Designing a minibinder for an excinuclease ABC C subunit domain protein

The starting design is an 87-residue minibinder that rests two helices against its target, an excinuclease ABC C subunit domain protein from Thermotogaceae. All structures and outcomes here are computed predictions, not measurements.

Target sequence: MKRIKAREIQKKWSPFKEEKIKDVPDVFGVYELADENREIVYIGHGKLKERLSEHFRKKTCPGARFFRYEKTSNKERAEEREKALLKRFEKENKRLPECNKRLG

Starting design: QNPIVDSYFNRMGDIIDEFFEEGDDRTGRILYEMFDRRLSRMYRFADRVRREYGRGNRRRIDRELERFGRRLFIEFISVAIILMLLN

The two are predicted to dock like this:
């Protein structure tokens, strides 16, 4: 059983644009989407390029302007990181990110 | 699937988390950058093995596995040395 971890994603915010998403490896990890003020609007996990491309293409989170991500060694670790980051967000903000409420 | 590889990255992740939890963000970030690079190498290796398996290149797969194992060993030692120097 892996520990729940609360550290921030260490990579810097990248503009949420197709040309930036192309540079993302399609491996397991956790990611965050943020609005123009760098306020987090979505936290998710999965195959990073696949998930980010889907969000961009389908406009599942219209307020998203930036993204950042963290690779993990497997799906289970990515899922644990997602949960830890969601718990951290809830403790700090007393709510889920806006797009997590809609998308689940 | 590979308990040695999973154990290695899980252990690195736990060490990184400990430094951040204790407020040593500088050390945590240095170790995170090492972790991130090594993950990228692991994924590129996995892609190569998958391609060679699809082609039936058993001998090539054995060579790649030996090379990867040697690299993990060296990386394990380098992390230990870095941690001793940081004390």
């Amino acid at each position: 059983m892996k520990r729940i971890k609360a550290r921030e994603i260490q990579k810097k915010w990248s503009p949420f644009k197709e040309e930036k998403i192309k540079d993302v490896p399609d491996v397991f990890g956790v990611y965050e989407l943020a609005d123009e003020n760098r306020e987090i609007v979505y936290i998710g996990h999965g195959k990073l390029k696949e998930r980010l491309s889907e969000h961009f293409r389908k406009k599942t989170c219209p307020g998203a302007r930036f993204f950042r991500y963290e690779k993990t060694s497997n799906k289970e670790r990515a899922e644990e990181r997602e949960k830890a980051l969601l718990k951290r967000f809830e403790k700090e903000n007393k709510r889920l990110p806006e797009c997590n409420k809609r998308l689940g | 699937q590979n308990p040695i590889v999973d154990s290695y990255f899980n252990r690195m992740g736990d060490i990184i988390d400990e430094f951040f939890e204790e407020g040593d963000d500088r050390t945590g970030r240095i170790l995170y950058e090492m972790f991130d690079r090594r993950l990228s190498r692991m994924y590129r290796f996995a892609d190569r093995v998958r391609r060679e398996y699809g082609r039936g290149n058993r001998r090539r797969i054995d060579r790649e596995l030996e090379r990867f194992g040697r690299r993990l060993f060296i990386e394990f030692i380098s992390v230990a040395i870095i941690l001793m120097l940081l004390n």

On the binder's first helix, D14 forms salt bridges with target R3 and R77, while I16, D17 and F20 gather around target R7. On the second, R29 and Y32 meet target Q10, and D36, L39, S40 and Y43 line the target stretch from K71 to S73. Residues belong to the binder unless marked as the target's. Each variant is made from, and compared with, the baseline, meaning the best design so far.

1. Problem: What does the charge reversal R29E do on the second helix? Solution: It is predicted to destabilize the complex. Arginine hydrogen-bonds to target Q10, whereas the shorter glutamate only grazes it. Y32 gains contact with target E70, but M42 leaves target S73. The lost hydrogen bond may contribute, and the baseline stays.

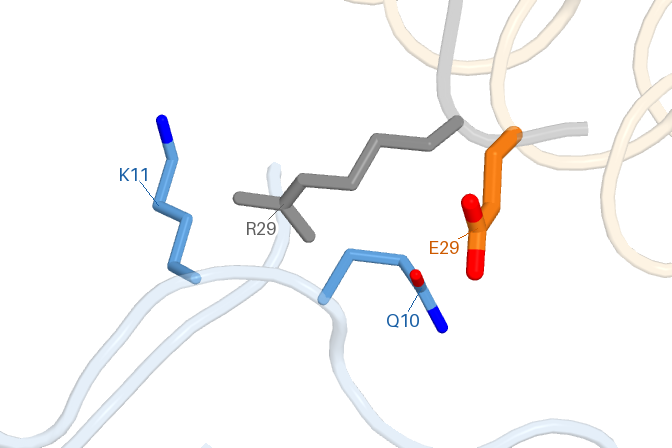
R29E near target Q10 and K11, with the old side chain gray, the new one orange and target residues blue. Only one of the repeated predictions is pictured each time, with dashes for its possible hydrogen bonds; the description keeps to bonds found in a majority of the models.

2. Problem: How does I16D fare on the first helix? Solution: The calculation strongly disfavors it. Isoleucine lies against target R7, and with aspartate the binder has no reliable placement. Although an acid could pair with arginine, this position probably needs a nonpolar surface against the arginine's long side chain.

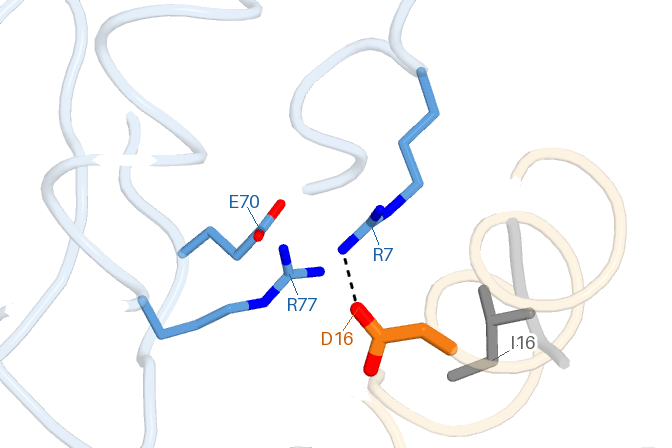
I16D with target R7, E70 and R77.

3. Problem: What follows from the loop edits D24L and N87Q? Solution: They are predicted to destabilize the complex greatly. Neither original residue keeps a consistent contact with the target, yet the variant cannot be positioned with confidence. The contacts do not explain this result.

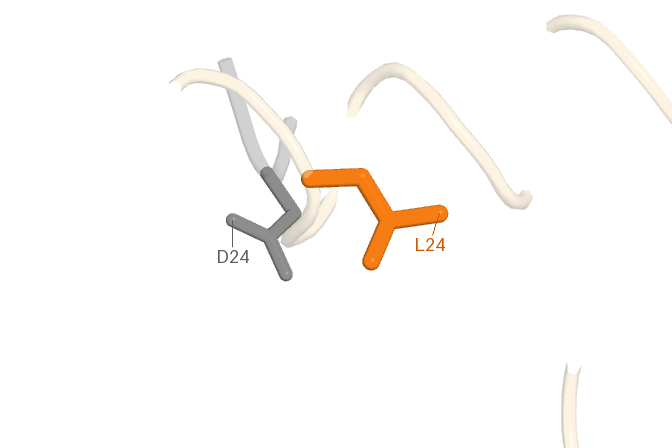
D24L, with no target residue near enough to show.

4. Problem: Do D25E and M34L, both on the second helix, change the prediction? Solution: It remains about the same. The edits preserve an acid and a nonpolar side chain, respectively, and neither position engages the target steadily before or after. Y32 picks up contact with target E70, but the edits are not kept.

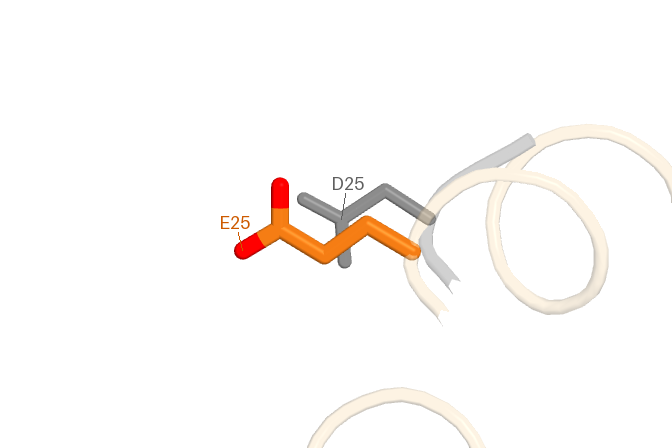
D25E, with no target residue within drawing range.

5. Problem: What happens when D14N, D36T and Y43N are combined? Solution: The variant is heavily disfavored. In the baseline, D14 pairs with target R3 and R77, D36 pairs with target K11 and K71, and Y43 rests on target V27 while bonding to the target T72 backbone. Removing two charges and a ring leaves the binder's placement uncertain, and no single edit can be blamed.

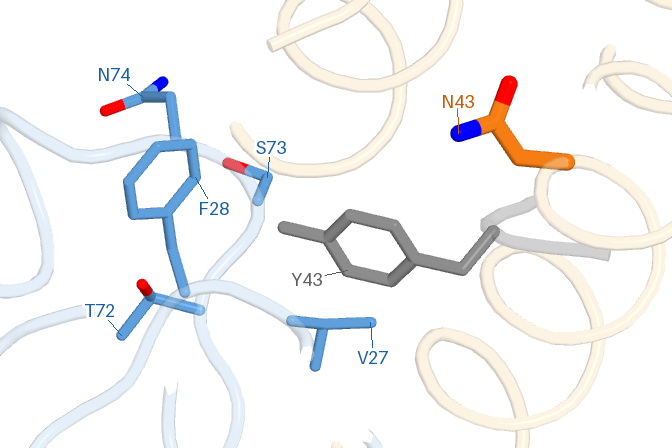
Y43N overlaid on the earlier design's pose, with target V27, F28, T72, S73 and N74.

6. Problem: What does shortening a first-helix acid with E21D do? Solution: The calculation is essentially indifferent. Glutamate brushes target R3, while aspartate lies against target K5, and Y32 again meets target E70. With the charge preserved, this shift seems to matter little. The baseline stands.

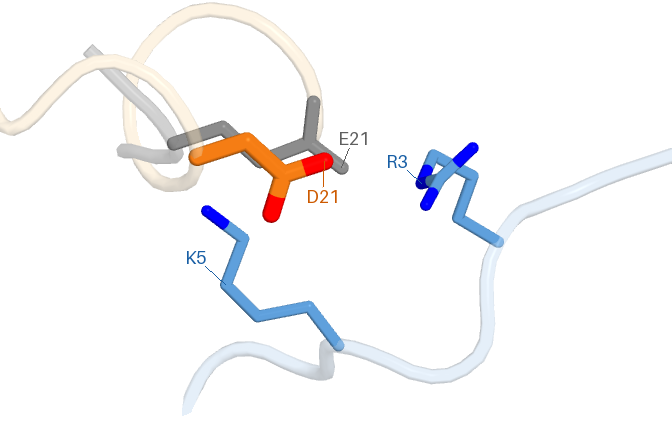
E21D with target R3 and K5.

7. Problem: How does the complex respond to D17T with R29N? Solution: The pair is predicted to destabilize it severely. Threonine cannot reproduce the salt bridge from D17 to target R7, and asparagine has less reach than the arginine that bonds to target Q10. No dependable arrangement emerges. The lost charge pairing is a plausible cause, though it is not tested alone.

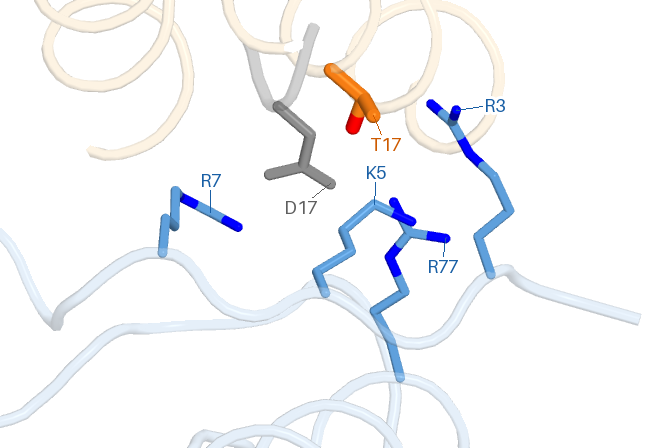
D17T overlaid on the earlier design's pose, with target R3, K5, R7 and R77.

8. Problem: What is the effect of R29H? Solution: It is neither favored nor disfavored, and is not kept. Histidine preserves the hydrogen bond to target Q10, and Y32 gains contact with target E70. Set beside R29E, this suggests that position 29 can do without arginine but is less suited to an acid.

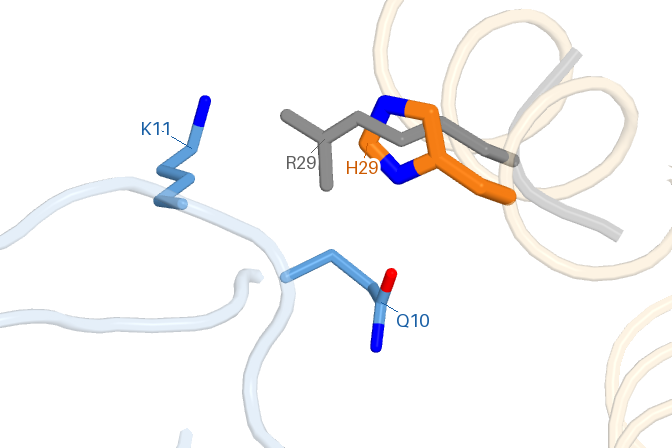
R29H with target Q10 and K11.

9. Problem: How do F35W and Y43E fare on the second helix? Solution: Together they are strongly disfavored. F35 only skims target K71, whereas Y43 covers target V27 and bonds to the target T72 backbone. The variant has no trustworthy placement. Losing the tyrosine ring may be responsible, but so may the added bulk of tryptophan.

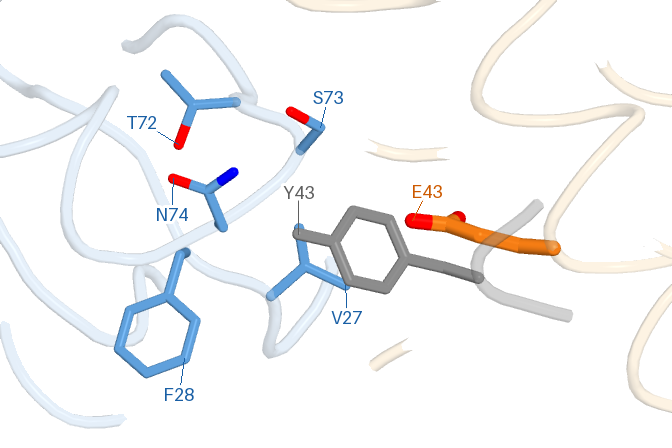
Y43E with target V27, F28, T72, S73 and N74.

10. Problem: What does adding a methyl group through G13A do on the first helix? Solution: It is predicted to stabilize the complex greatly, and this variant becomes the baseline. Glycine and alanine both make only glancing contact with target R77. Elsewhere, D6 settles against target N74 and M42 leaves target S73. Alanine generally suits helices better than glycine, which may help in this sequence, but the local contacts do not explain the gain.

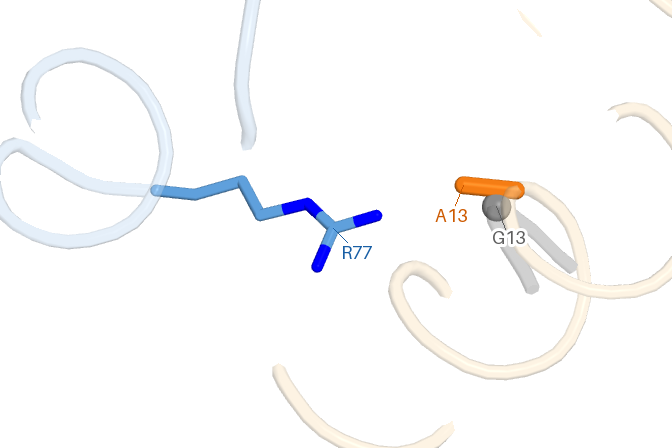
G13A with target R77.

11. Problem: What comes of the aromatic edits D17W and E21F? Solution: The calculation disfavors them by a wide margin. In the new baseline, D17 forms salt bridges with target R3 and R7, and E21 lies against target R3. With rings replacing both acids, the binder finds no convincing position, suggesting that bulk cannot replace charge pairing on this basic patch.

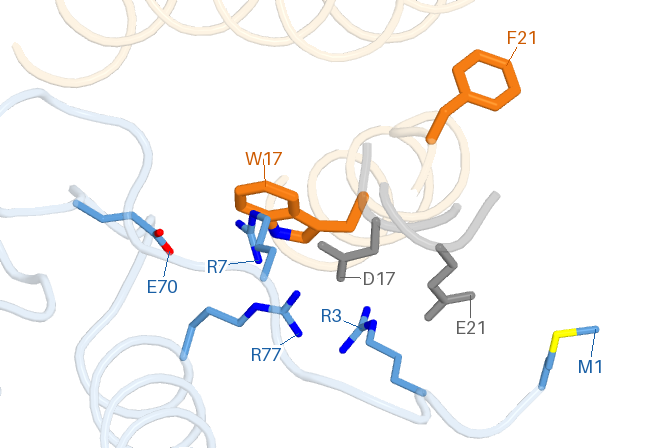
D17W and E21F overlaid on the earlier design's pose, with target M1, R3, R7, E70 and R77.

12. Problem: What do D6N, L39I and Y43F do together? Solution: A large destabilization is predicted. In the baseline, D6 hydrogen-bonds to target N74, L39 fits along target K71, T72 and S73, and Y43 bonds to the backbone of target T72 and S73. Phenylalanine lacks tyrosine's hydroxyl, and the other edits alter charge and branching. The variant's placement is too uncertain to show which contacts survive.

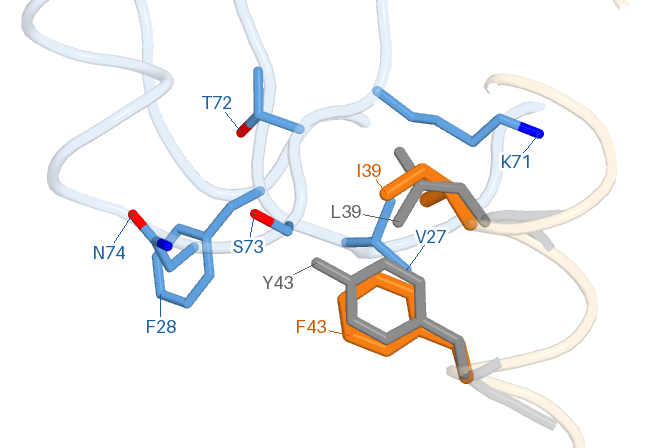
Y43F and L39I with target V27, F28, K71, T72, S73 and N74.

13. Problem: How does a variant with D6Q, E21W and Y43R compare? Solution: It is sharply disfavored. The original residues meet target N74, target R3 and the target patch around V27 and T72, respectively, and the variant yields no credible arrangement. Flexible, charged arginine may be a poor substitute for tyrosine's flat ring, but the three effects cannot be separated.

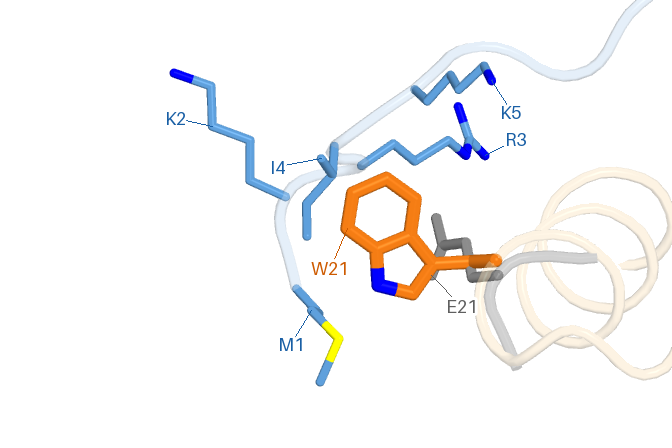
E21W overlaid on the earlier design's pose, with target M1, K2, R3, I4 and K5.

14. Problem: What results from F35Y, M42Q and E52R on the second helix? Solution: The calculation favors the combination, and all three edits enter the baseline. Where phenylalanine only skims target K71, tyrosine hydrogen-bonds to its backbone. Positions 42 and 52 have no lasting target contact before or after. The added hydroxyl offers a possible explanation, although no variant isolates it.

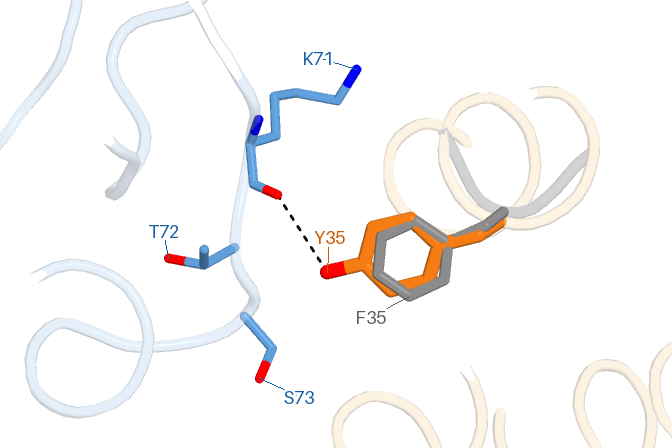
F35Y with target K71, T72 and S73.

15. Problem: What happens with G23Y in the connecting loop and Y32Q on the second helix? Solution: They are predicted to destabilize the complex substantially. Position 23 loses its faint contact with target R3. Y32 rests on target Q10 and E70, whereas glutamine keeps only the first of these and bonds to target R7. Y35 also loses its bond to target K71. Either the lost ring or reduced loop flexibility could be at fault.

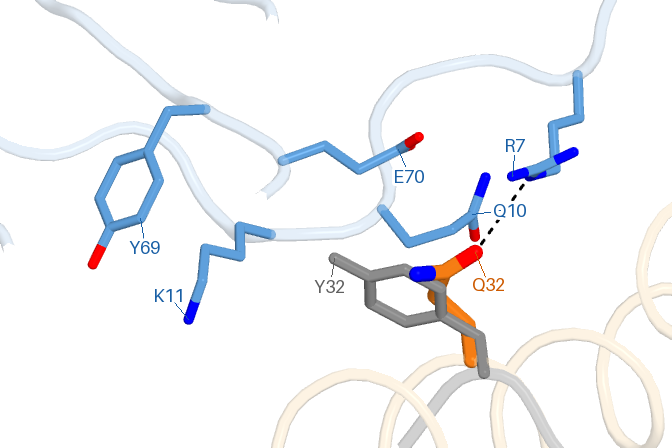
Y32Q with target R7, Q10, K11, Y69 and E70.

16. Problem: How do L39I and Y43F fare on this baseline, with D6 left in place? Solution: The pair is disfavored. Isoleucine keeps contact with target K71 and T72 but loses target S73. Phenylalanine still covers target V27, without tyrosine's bonds to the target backbone. D6 and Y35 also lose hydrogen bonds, although D36 gains one to target K71. Leucine's shape, tyrosine's hydroxyl or both appear to help seat the helix.

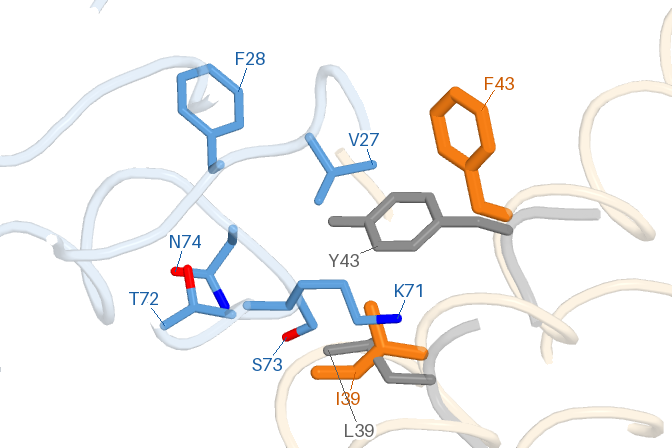
L39I and Y43F with target V27, F28, K71, T72, S73 and N74.

17. Problem: What do F9L and D17Y do on the first helix? Solution: They are strongly disfavored. Leucine retains phenylalanine's contact with target S73. Tyrosine trades the salt bridge to target R7 for packing against target R7 and R81 and a hydrogen bond to the latter. N10 gains a bond to target S73, while D6, Y35 and Y43 each lose a bond. The new contacts apparently fail to repay these losses.

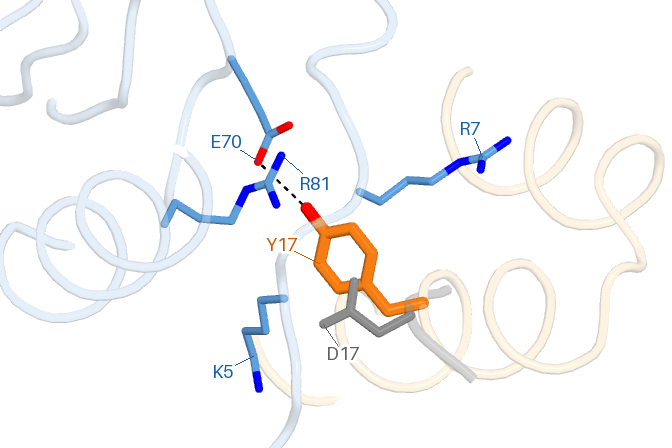
D17Y with target K5, R7, E70 and R81.

18. Problem: What follows when the reversion A13G accompanies the charge reversal E21R? Solution: The pair is predicted to stabilize the complex, and both edits join the baseline. Position 13 still only grazes target R7 and R77. Position 21 keeps a backbone-to-backbone hydrogen bond with target R3, which needs no particular side-chain charge. D36 gains a backbone hydrogen bond with target K71, while D6 loses its bond to target N74 and Y43 its bond to target S73. These contacts leave the gain unexplained, but alanine is evidently dispensable here.

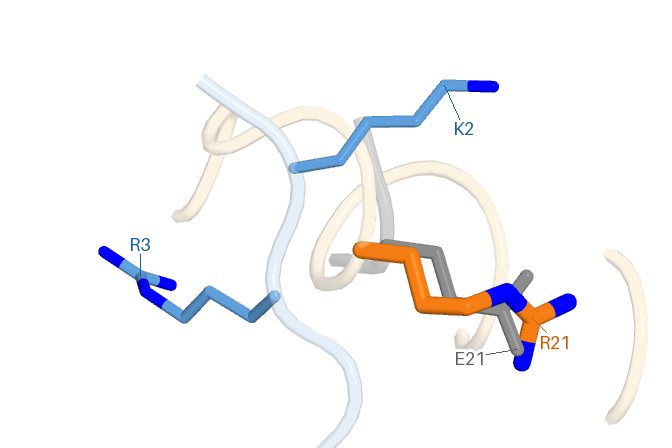
E21R with target K2 and R3.

19. Problem: How do R29Q and S40D affect the second helix's fit? Solution: Predicted stability is about unchanged, so the baseline stays. Position 29 goes from hydrogen-bonding with target Q10 to resting against it, while position 40 exchanges a hydrogen bond to target K71 for a salt bridge. Backbone hydrogen bonds between F20 and target R3, and between D36 and target K71, disappear. The gains and losses may cancel.

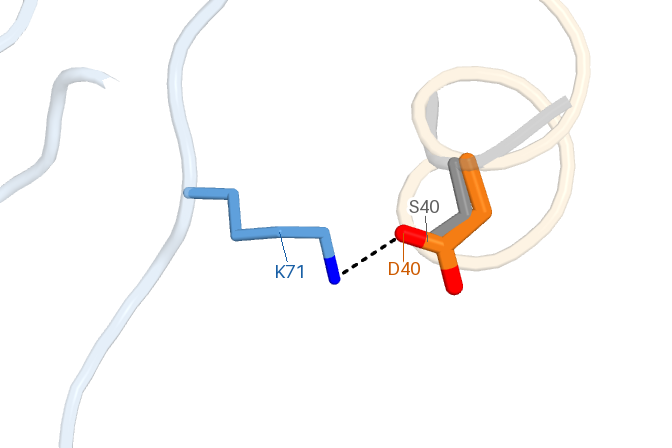
S40D with target K71.

The best design overall is variant 18, which the calculation strongly favors over the start and whose interface is predicted with confidence. It carries E21R, F35Y, M42Q and E52R, with glycine restored at position 13.

Final design: QNPIVDSYFNRMGDIIDEFFREGDDRTGRILYEMYDRRLSRQYRFADRVRRRYGRGNRRRIDRELERFGRRLFIEFISVAIILMLLN

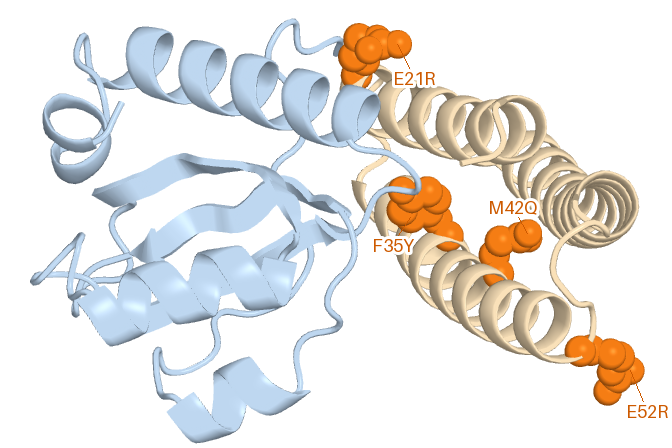
The final complex, with the target pale blue, the binder pale orange and side chains that differ from the start as orange spheres.

Against this target, the predictions favor acids facing its basic side chains: D14 at target R77, D17 at target R7 and R77, and D36 at target K11 and K71. Beside these, they favor nonpolar packing, with I16 on target R7 and L39 along target K71 to S73. Tyrosines suit the second helix, where Y32 covers target Q10 and E70, Y35 bonds to the target K71 backbone, and Y43 both covers target V27 and bonds to the target T72 backbone. Apart from I16, the evidence for these positions comes from combined edits.

The predictions leave more freedom at positions 21, 29 and 40, which accept more than one polar side chain. They disfavor aspartate at 16, glutamate at 29, and every tested combination that removes the acid at 17 or the tyrosine at 43. They also call for care with loop edits, even where the loop hardly meets the target.